The target is a PqqD family protein from Bacteroidota. Its binding site combines an exposed β-strand edge, the loops around it and a neighboring group of helices.

Target sequence: MKLNPKYKLQDVAGEKMVVVHNAEGMDLSKVIVLNSTAEVLWKALEDKEFTPETVAGLLVEKYELKKEKALCDAKSWIKSLYKAGLIEM

The starting design is a 92-residue minibinder: MNIYDKAEEFLKKYLSEEKAKEVIKELKKLEKEVPSAPYPGEPQARGVAVPGKGGKILYIILYRDENNRLRARVIVKDEKTGETITEDFSDN

Backbone model:
Amino acid sequence: MKLNPKYKLQDVAGEKMVVVHNAEGMDLSKVIVLNSTAEVLWKALEDKEFTPETVAGLLVEKYELKKEKALCDAKSWIKSLYKAGLIEM
Amino acid sequence: MNIYDKAEEFLKKYLSEEKAKEVIKELKKLEKEVPSAPYPGEPQARGVAVPGKGGKILYIILYRDENNRLRARVIVKDEKTGETITEDFSDN
């Protein structure tokens, strides 16, 4: 899987966000705000193929999490971004 | 007055009443996607972006604070100058 290359990380008043355009004829766009860890993951994985194990490895390395916790958090992260349309399978 | 009523009143400064209500409706749908117990790397805020009056773009984000209470942040950006105004809302 990979991050959708169509979307880029933006800085708006110090908030790191990704804006996803809605095609429903409303001029509302969805916004996903990334915390510092999510920003690190996004930048590390941008333009790369990855698996849940790839994400878990980054979490273990940067935050000293246990592998099972890191894999659980990685799957949750991927699920959240997939539901928001930010991940290509 | 709840968080959504407070945010709606502020949004009416930059949006029509109809558009402000549409924004609030969308935020209410997003509330259940805002995590209640954040884990490392979890995107903690969900929101919408919408063009406003006078060349503004509005970013309305929902997030949960350290005590798991819902909060809203409205960022009003002037598209011409890049200047921003930020307002935060909570139930209490």

All structures and binding effects described here are computed, and none has been measured.

At the start, the binder's first strand pairs with the target's strand edge through backbone hydrogen bonds to Ser29, Val31 and Val33. The loop before that binder strand meets the target's helices, while the binder's second helix lies against target residues Met26 to Leu28. Each mutant is made from the running best and compared with it, and every replacement is in the binder.

## Positions 41 and 49

What happens when p.Gly41Asn in the loop joins p.Ala49Phe in the first strand? The mutant is predicted to bind worse and is dropped. Phe49 keeps the backbone hydrogen bond to target Ser29 and adds packing against Ser29 and Val19. Asn41, however, loses glycine's backbone bond to target Trp77 and finds no steady partner, while binder Tyr39 also loses contact with Trp77. Either replacement could be responsible.

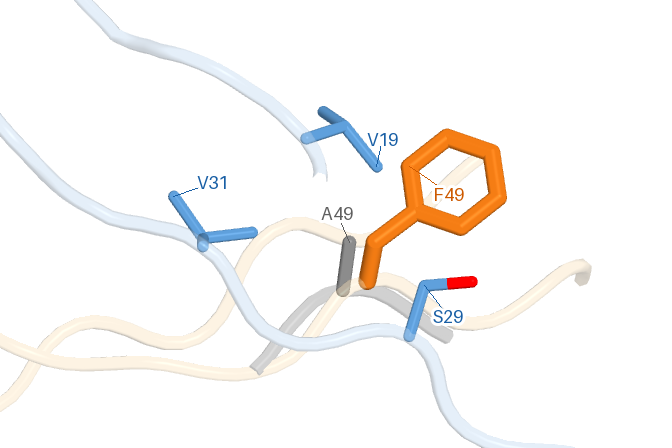
The p.Ala49Phe replacement, with the old side chain in gray, the new one in orange and target Val19, Ser29 and Val31 in blue. Only one of the repeated predictions is pictured each time, with dashes for its possible hydrogen bonds; the text follows the consensus of the predictions, so the two can differ.

## Positions 40 and 49

How do p.Pro40Leu and p.Ala49Asn fare? Together they are predicted to be neutral, so the starting design stays. Leu40 rests against target Thr37, Tyr63 and Leu65, in a patch that proline only grazes. Asn49 preserves the bond to target Ser29, which uses only backbone atoms. The extra packing brings no net gain in this pair.

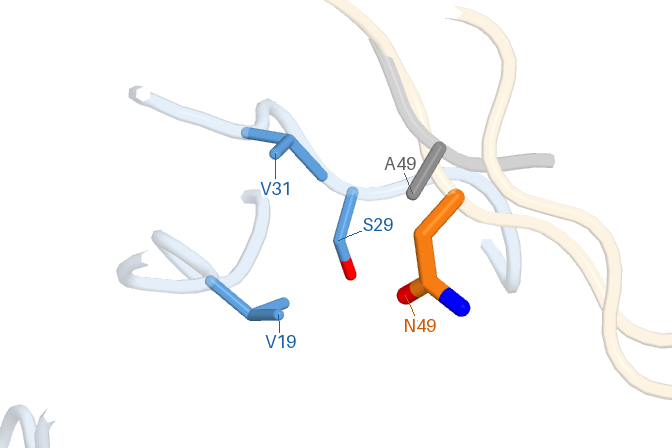
The p.Ala49Asn replacement beside target Val19, Ser29 and Val31.

## Two helix glutamates

Does changing the second helix with p.Glu22Val and p.Glu26Arg matter? The mutant ranks about level and is set aside. Val22 still touches target Met26, and Arg26 still touches target Leu28. Both partners are nonpolar, which may explain why the changes in charge are tolerated.

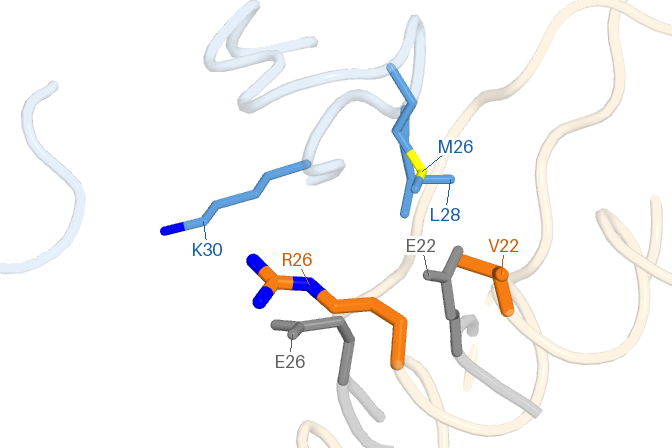
Binder p.Glu22Val and p.Glu26Arg with target Met26, Leu28 and Lys30.

## Positions 22 and 41

What about p.Glu22Arg with p.Gly41Val? This mutant ranks higher and becomes the running best. Val41 trades glycine's backbone bond to target Trp77 for packing against Thr37 and Asp73, while Arg22 has no steady partner. Elsewhere, binder Val23 meets target Leu28, and binder Glu42 hydrogen-bonds to target Ser76.

A small hydrophobic group against the target's helices is a plausible source of the gain, though the pair does not isolate it. Binder Tyr39 loses the same contacts as in the Asn41 mutant, so those losses alone do not decide the outcome.

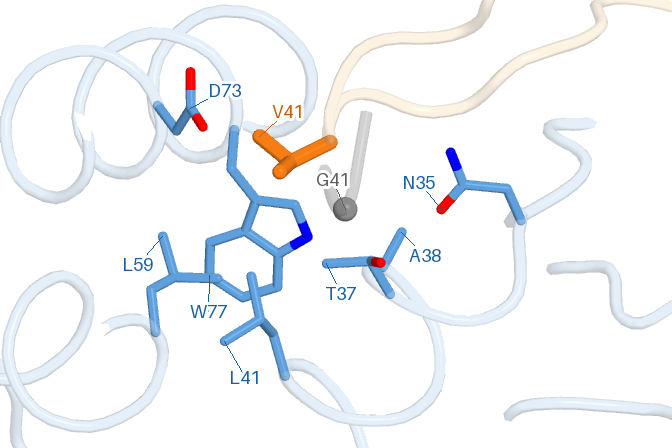
The p.Gly41Val replacement among target residues including Thr37, Leu59, Asp73 and Trp77.

## Along the first strand

How does the design respond to p.Ala45Val and p.Pro51Glu? Predicted binding is essentially unchanged, and neither is kept. Val45 loses alanine's backbone pairing with target Val33 and lies against Lys30 and Ile32, while Glu51 only brushes target Asp27. Binder Arg46 gains a backbone bond to target Val31, suggesting that the strands compensate by pairing differently.

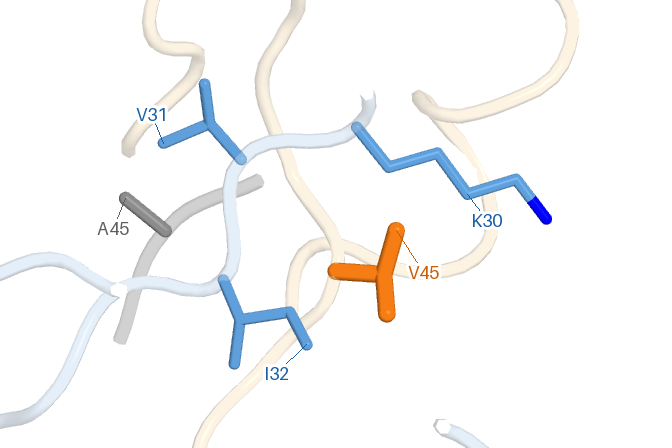
The p.Ala45Val replacement near target Lys30, Val31 and Ile32, with the old binder superimposed on the new pose.

## Positions 26 and 51

What do p.Glu26Leu and p.Pro51Gly do? They are predicted to be neutral, leaving the running best in place. The two positions give up their packing against target Leu28 and Asp27, respectively. Binder Arg22 picks up both partners, forming a salt bridge with Asp27, which may offset the losses.

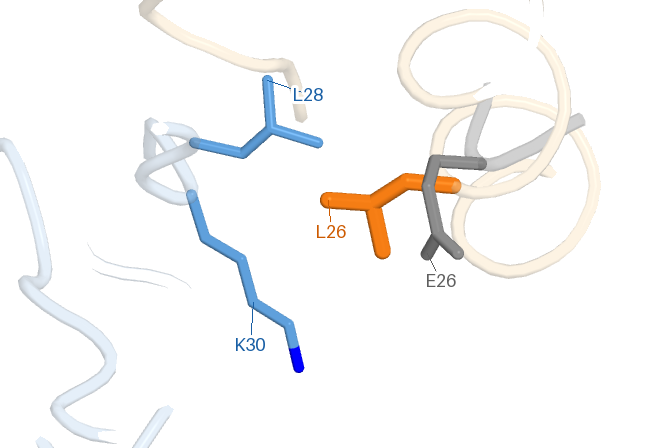
The p.Glu26Leu replacement with target Leu28 and Lys30.

## Neighbors in the loop

Do p.Tyr39Glu and p.Pro40Phe change the picture? The pair is computed to be favorable, and both are carried forward. Phe40 nestles against target Thr37, Leu59, Tyr63, Leu65 and Asp73, keeping a backbone hydrogen bond to Asn35 and adding one to Thr37. Glu39 makes its own backbone bond to target Asn35, which tyrosine scarcely reaches.

An aromatic ring offers this largely hydrophobic patch much more surface than proline does. That is a likely explanation, although Glu39 may contribute too.

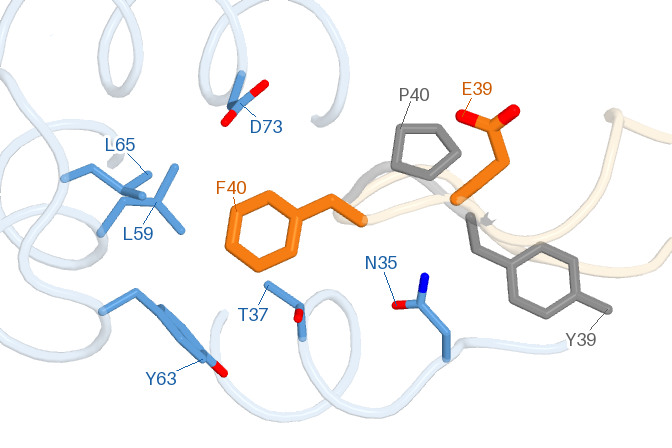
Binder p.Tyr39Glu and p.Pro40Phe with target Asn35, Thr37, Leu59, Tyr63, Leu65 and Asp73.

## A shorter acid at 26

Does trimming one methylene with p.Glu26Asp make a difference? The ranking hardly moves, so glutamate stays. Asp26 touches target Met26 as well as Leu28 and hydrogen-bonds to the backbone of Asp27. It also sits near that target aspartate's negative charge, so attraction and repulsion may cancel.

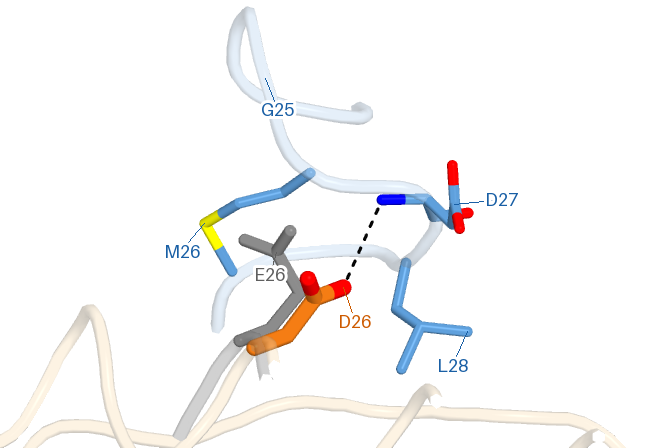
The p.Glu26Asp replacement alongside target Gly25, Met26, Asp27 and Leu28.

## Positions 41 and 45

What follows from enlarging two side chains with p.Val41Phe and p.Ala45Thr? The combination is predicted to be deleterious and is discarded. Phe41 contacts target Asp73 and Trp77 but lacks the Leu59 contact that valine now makes. Binder Phe40 also loses target Asp73, hinting that adjacent rings crowd the loop. Thr45 keeps its backbone bond to target Val33 but loses the packing there, so either replacement may carry the cost.

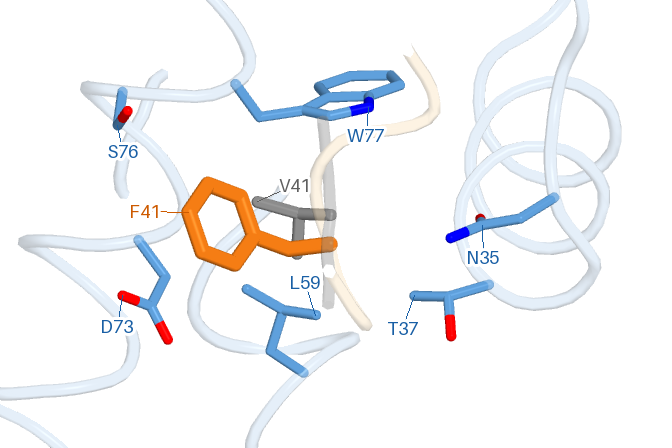
The p.Val41Phe replacement amid target residues including Leu59, Asp73, Ser76 and Trp77.

## A charge at 44

What does p.Gln44Arg do on its own? It is predicted to be beneficial, giving a new running best. Arg44 retains glutamine's backbone bond to target Val33 and its packing against Val33 and Asn35, and adds a salt bridge to target Glu15. Nearby, binder Glu39 gains a hydrogen bond to target Asn35, and binder Val41 reaches target Ser76. Arginine seems to suit this spot because its long stem preserves the packing while its positive tip meets the acid.

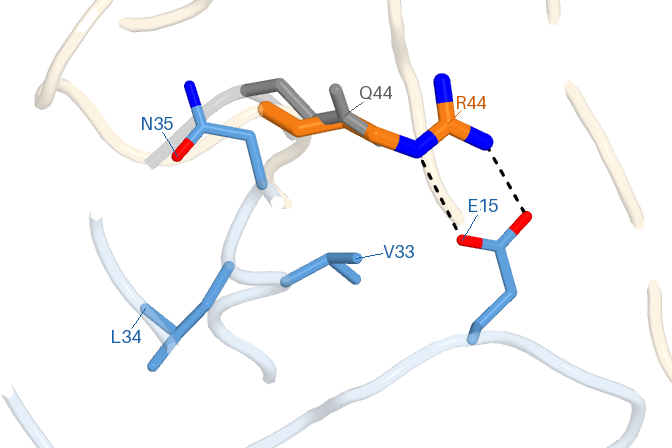
The p.Gln44Arg replacement with target Glu15, Val33, Leu34 and Asn35.

## Positions 40 and 45

How does the interface take p.Phe40Tyr with p.Ala45Glu? The mutant ranks lower and is not kept. Tyr40 holds both backbone bonds but packs only against target Asp73, losing its packing with Thr37, Leu59, Tyr63 and Leu65. Its hydroxyl may be awkward to bury there. Glu45 also abandons the backbone pairing with target Val33 and lies against Lys30, so the ring cannot take all the blame on this evidence.

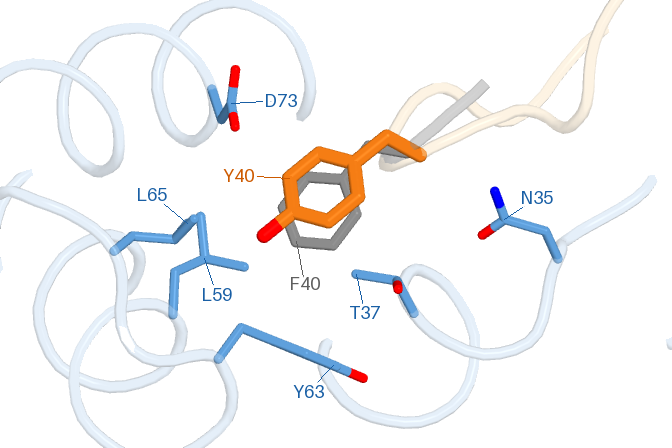
The p.Phe40Tyr replacement with target Asn35, Thr37, Leu59, Tyr63, Leu65 and Asp73.

## Revisiting position 22

What if p.Arg22Glu restores the original residue? The reversal is predicted to be neutral, and arginine stays. Glu22 touches target Leu28, whereas Arg22 in the running best touches target Met26. This indifference supports the inference that Val41 drives the gain seen when it arrives with Arg22.

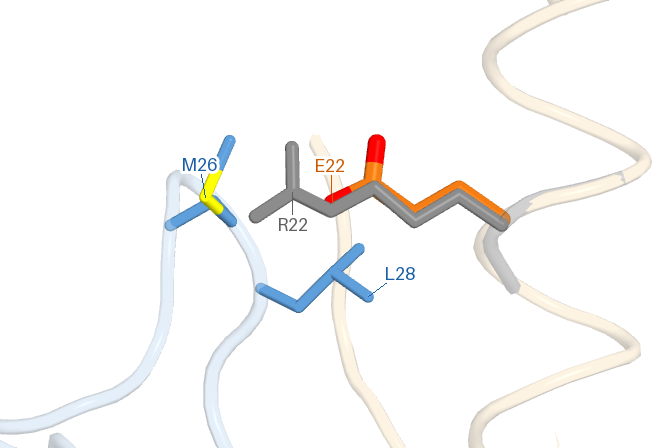
The p.Arg22Glu replacement near target Met26 and Leu28.

## Positions 39 and 73

Where do p.Glu39Arg and p.Arg73Met leave the design? It ranks about the same, and neither is adopted. Arg39 loses the hydrogen bond to target Asn35, and Met73, on the third strand, swaps a salt bridge with target Glu15 for simple packing. The contacts do not explain why these losses cost so little, though Glu15 still has binder Arg44 as a partner.

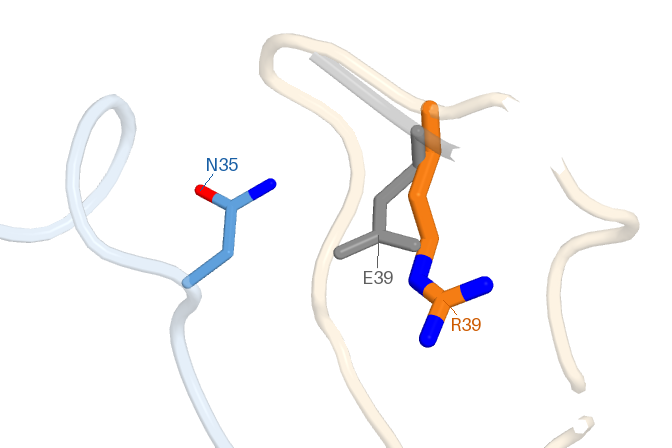
The p.Glu39Arg replacement next to target Asn35.

## Glycine at 44

What happens when p.Arg44Gly removes a side chain entirely? The change is computed to be unfavorable, so Arg44 remains. Gly44 loses the salt bridge to target Glu15, the packing against Val33 and Asn35, and even the backbone bond to Val33. The binder's loop also sheds contacts with target Asn35 and Ser76. Glycine's flexibility may loosen both the strand and the loop leading into it.

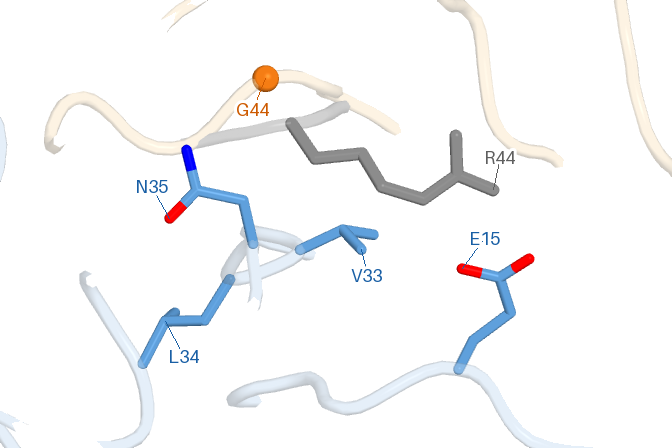
The p.Arg44Gly replacement with target Glu15, Val33, Leu34 and Asn35.

## Alanine at 50

Is the design sensitive to p.Val50Ala? This mutant is predicted to bind about as well, and valine is retained. Val50 by now only skims target Asp27, and alanine is similarly peripheral to target Asp27 and Leu28. There appears to be little direct contact to lose.

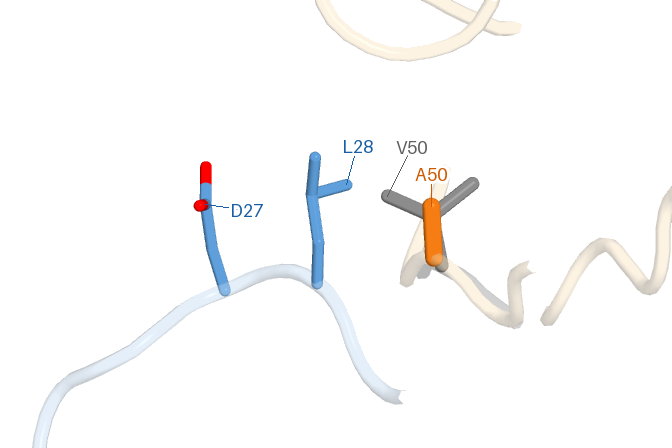
The p.Val50Ala replacement near target Asp27 and Leu28.

## Exchanging two arginines

How do the hydrophobic replacements p.Arg22Phe and p.Arg44Leu perform? The mutant is predicted to bind worse, and the running best stands. Phe22 spreads over target Gly25, Met26 and Leu28. Leu44 touches only target Leu34, giving up the Glu15 salt bridge and the Val33 backbone bond. Since position 22 tolerates other residues and glycine at 44 is unfavorable alone, losing Arg44 is the likelier cause.

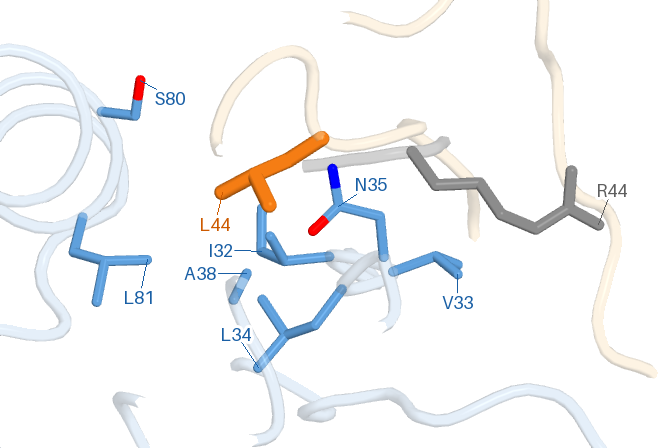
The p.Arg44Leu replacement among target residues including Ile32, Val33, Leu34 and Asn35.

## What this target wants

The best design overall carries p.Glu22Arg, p.Tyr39Glu, p.Pro40Phe, p.Gly41Val and p.Gln44Arg, and it is predicted to bind far better than the start, with a confidently modelled interface.

Final sequence: MNIYDKAEEFLKKYLSEEKAKRVIKELKKLEKEVPSAPEFVEPRARGVAVPGKGGKILYIILYRDENNRLRARVIVKDEKTGETITEDFSDN

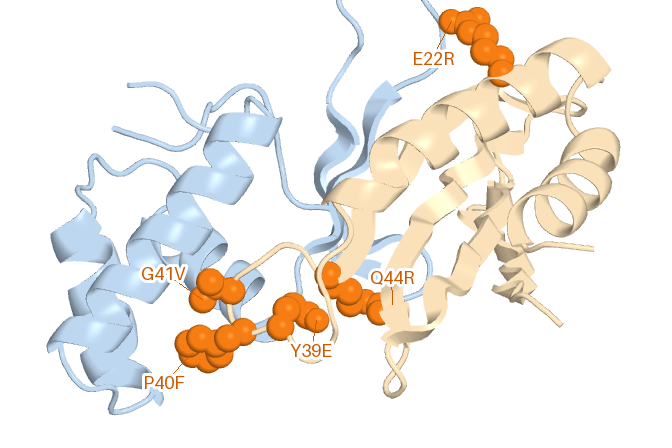
The final complex, with the target in pale blue, the binder in pale orange and side chains that differ from the start as orange spheres.

The predictions favor a binder that pairs with the target's exposed strand. Binder positions 44, 45, 47 and 49 supply backbone bonds to target Val33, Val31 and Ser29, while binder Tyr59, Ile61 and Ile75 cover the adjoining target surface around Val12, Met17 and Val33.

On that foundation, they favor a nonpolar aromatic ring at binder position 40, facing target Leu59, Tyr63 and Leu65, and a compact hydrophobic side chain at 41, facing target Asp73 and Trp77. Both preferences are inferred from paired replacements. The clearest case is arginine at 44, which combines packing and strand pairing with a salt bridge to target Glu15.

Binder positions 22, 26, 50 and 51 look tolerant, with little to gain from the replacements tried. The predictions argue against glycine or leucine at 44 and, less certainly, tyrosine at 40 and asparagine or phenylalanine at 41. They also favor keeping alanine at 45, since no mutant with a larger residue there ranks higher.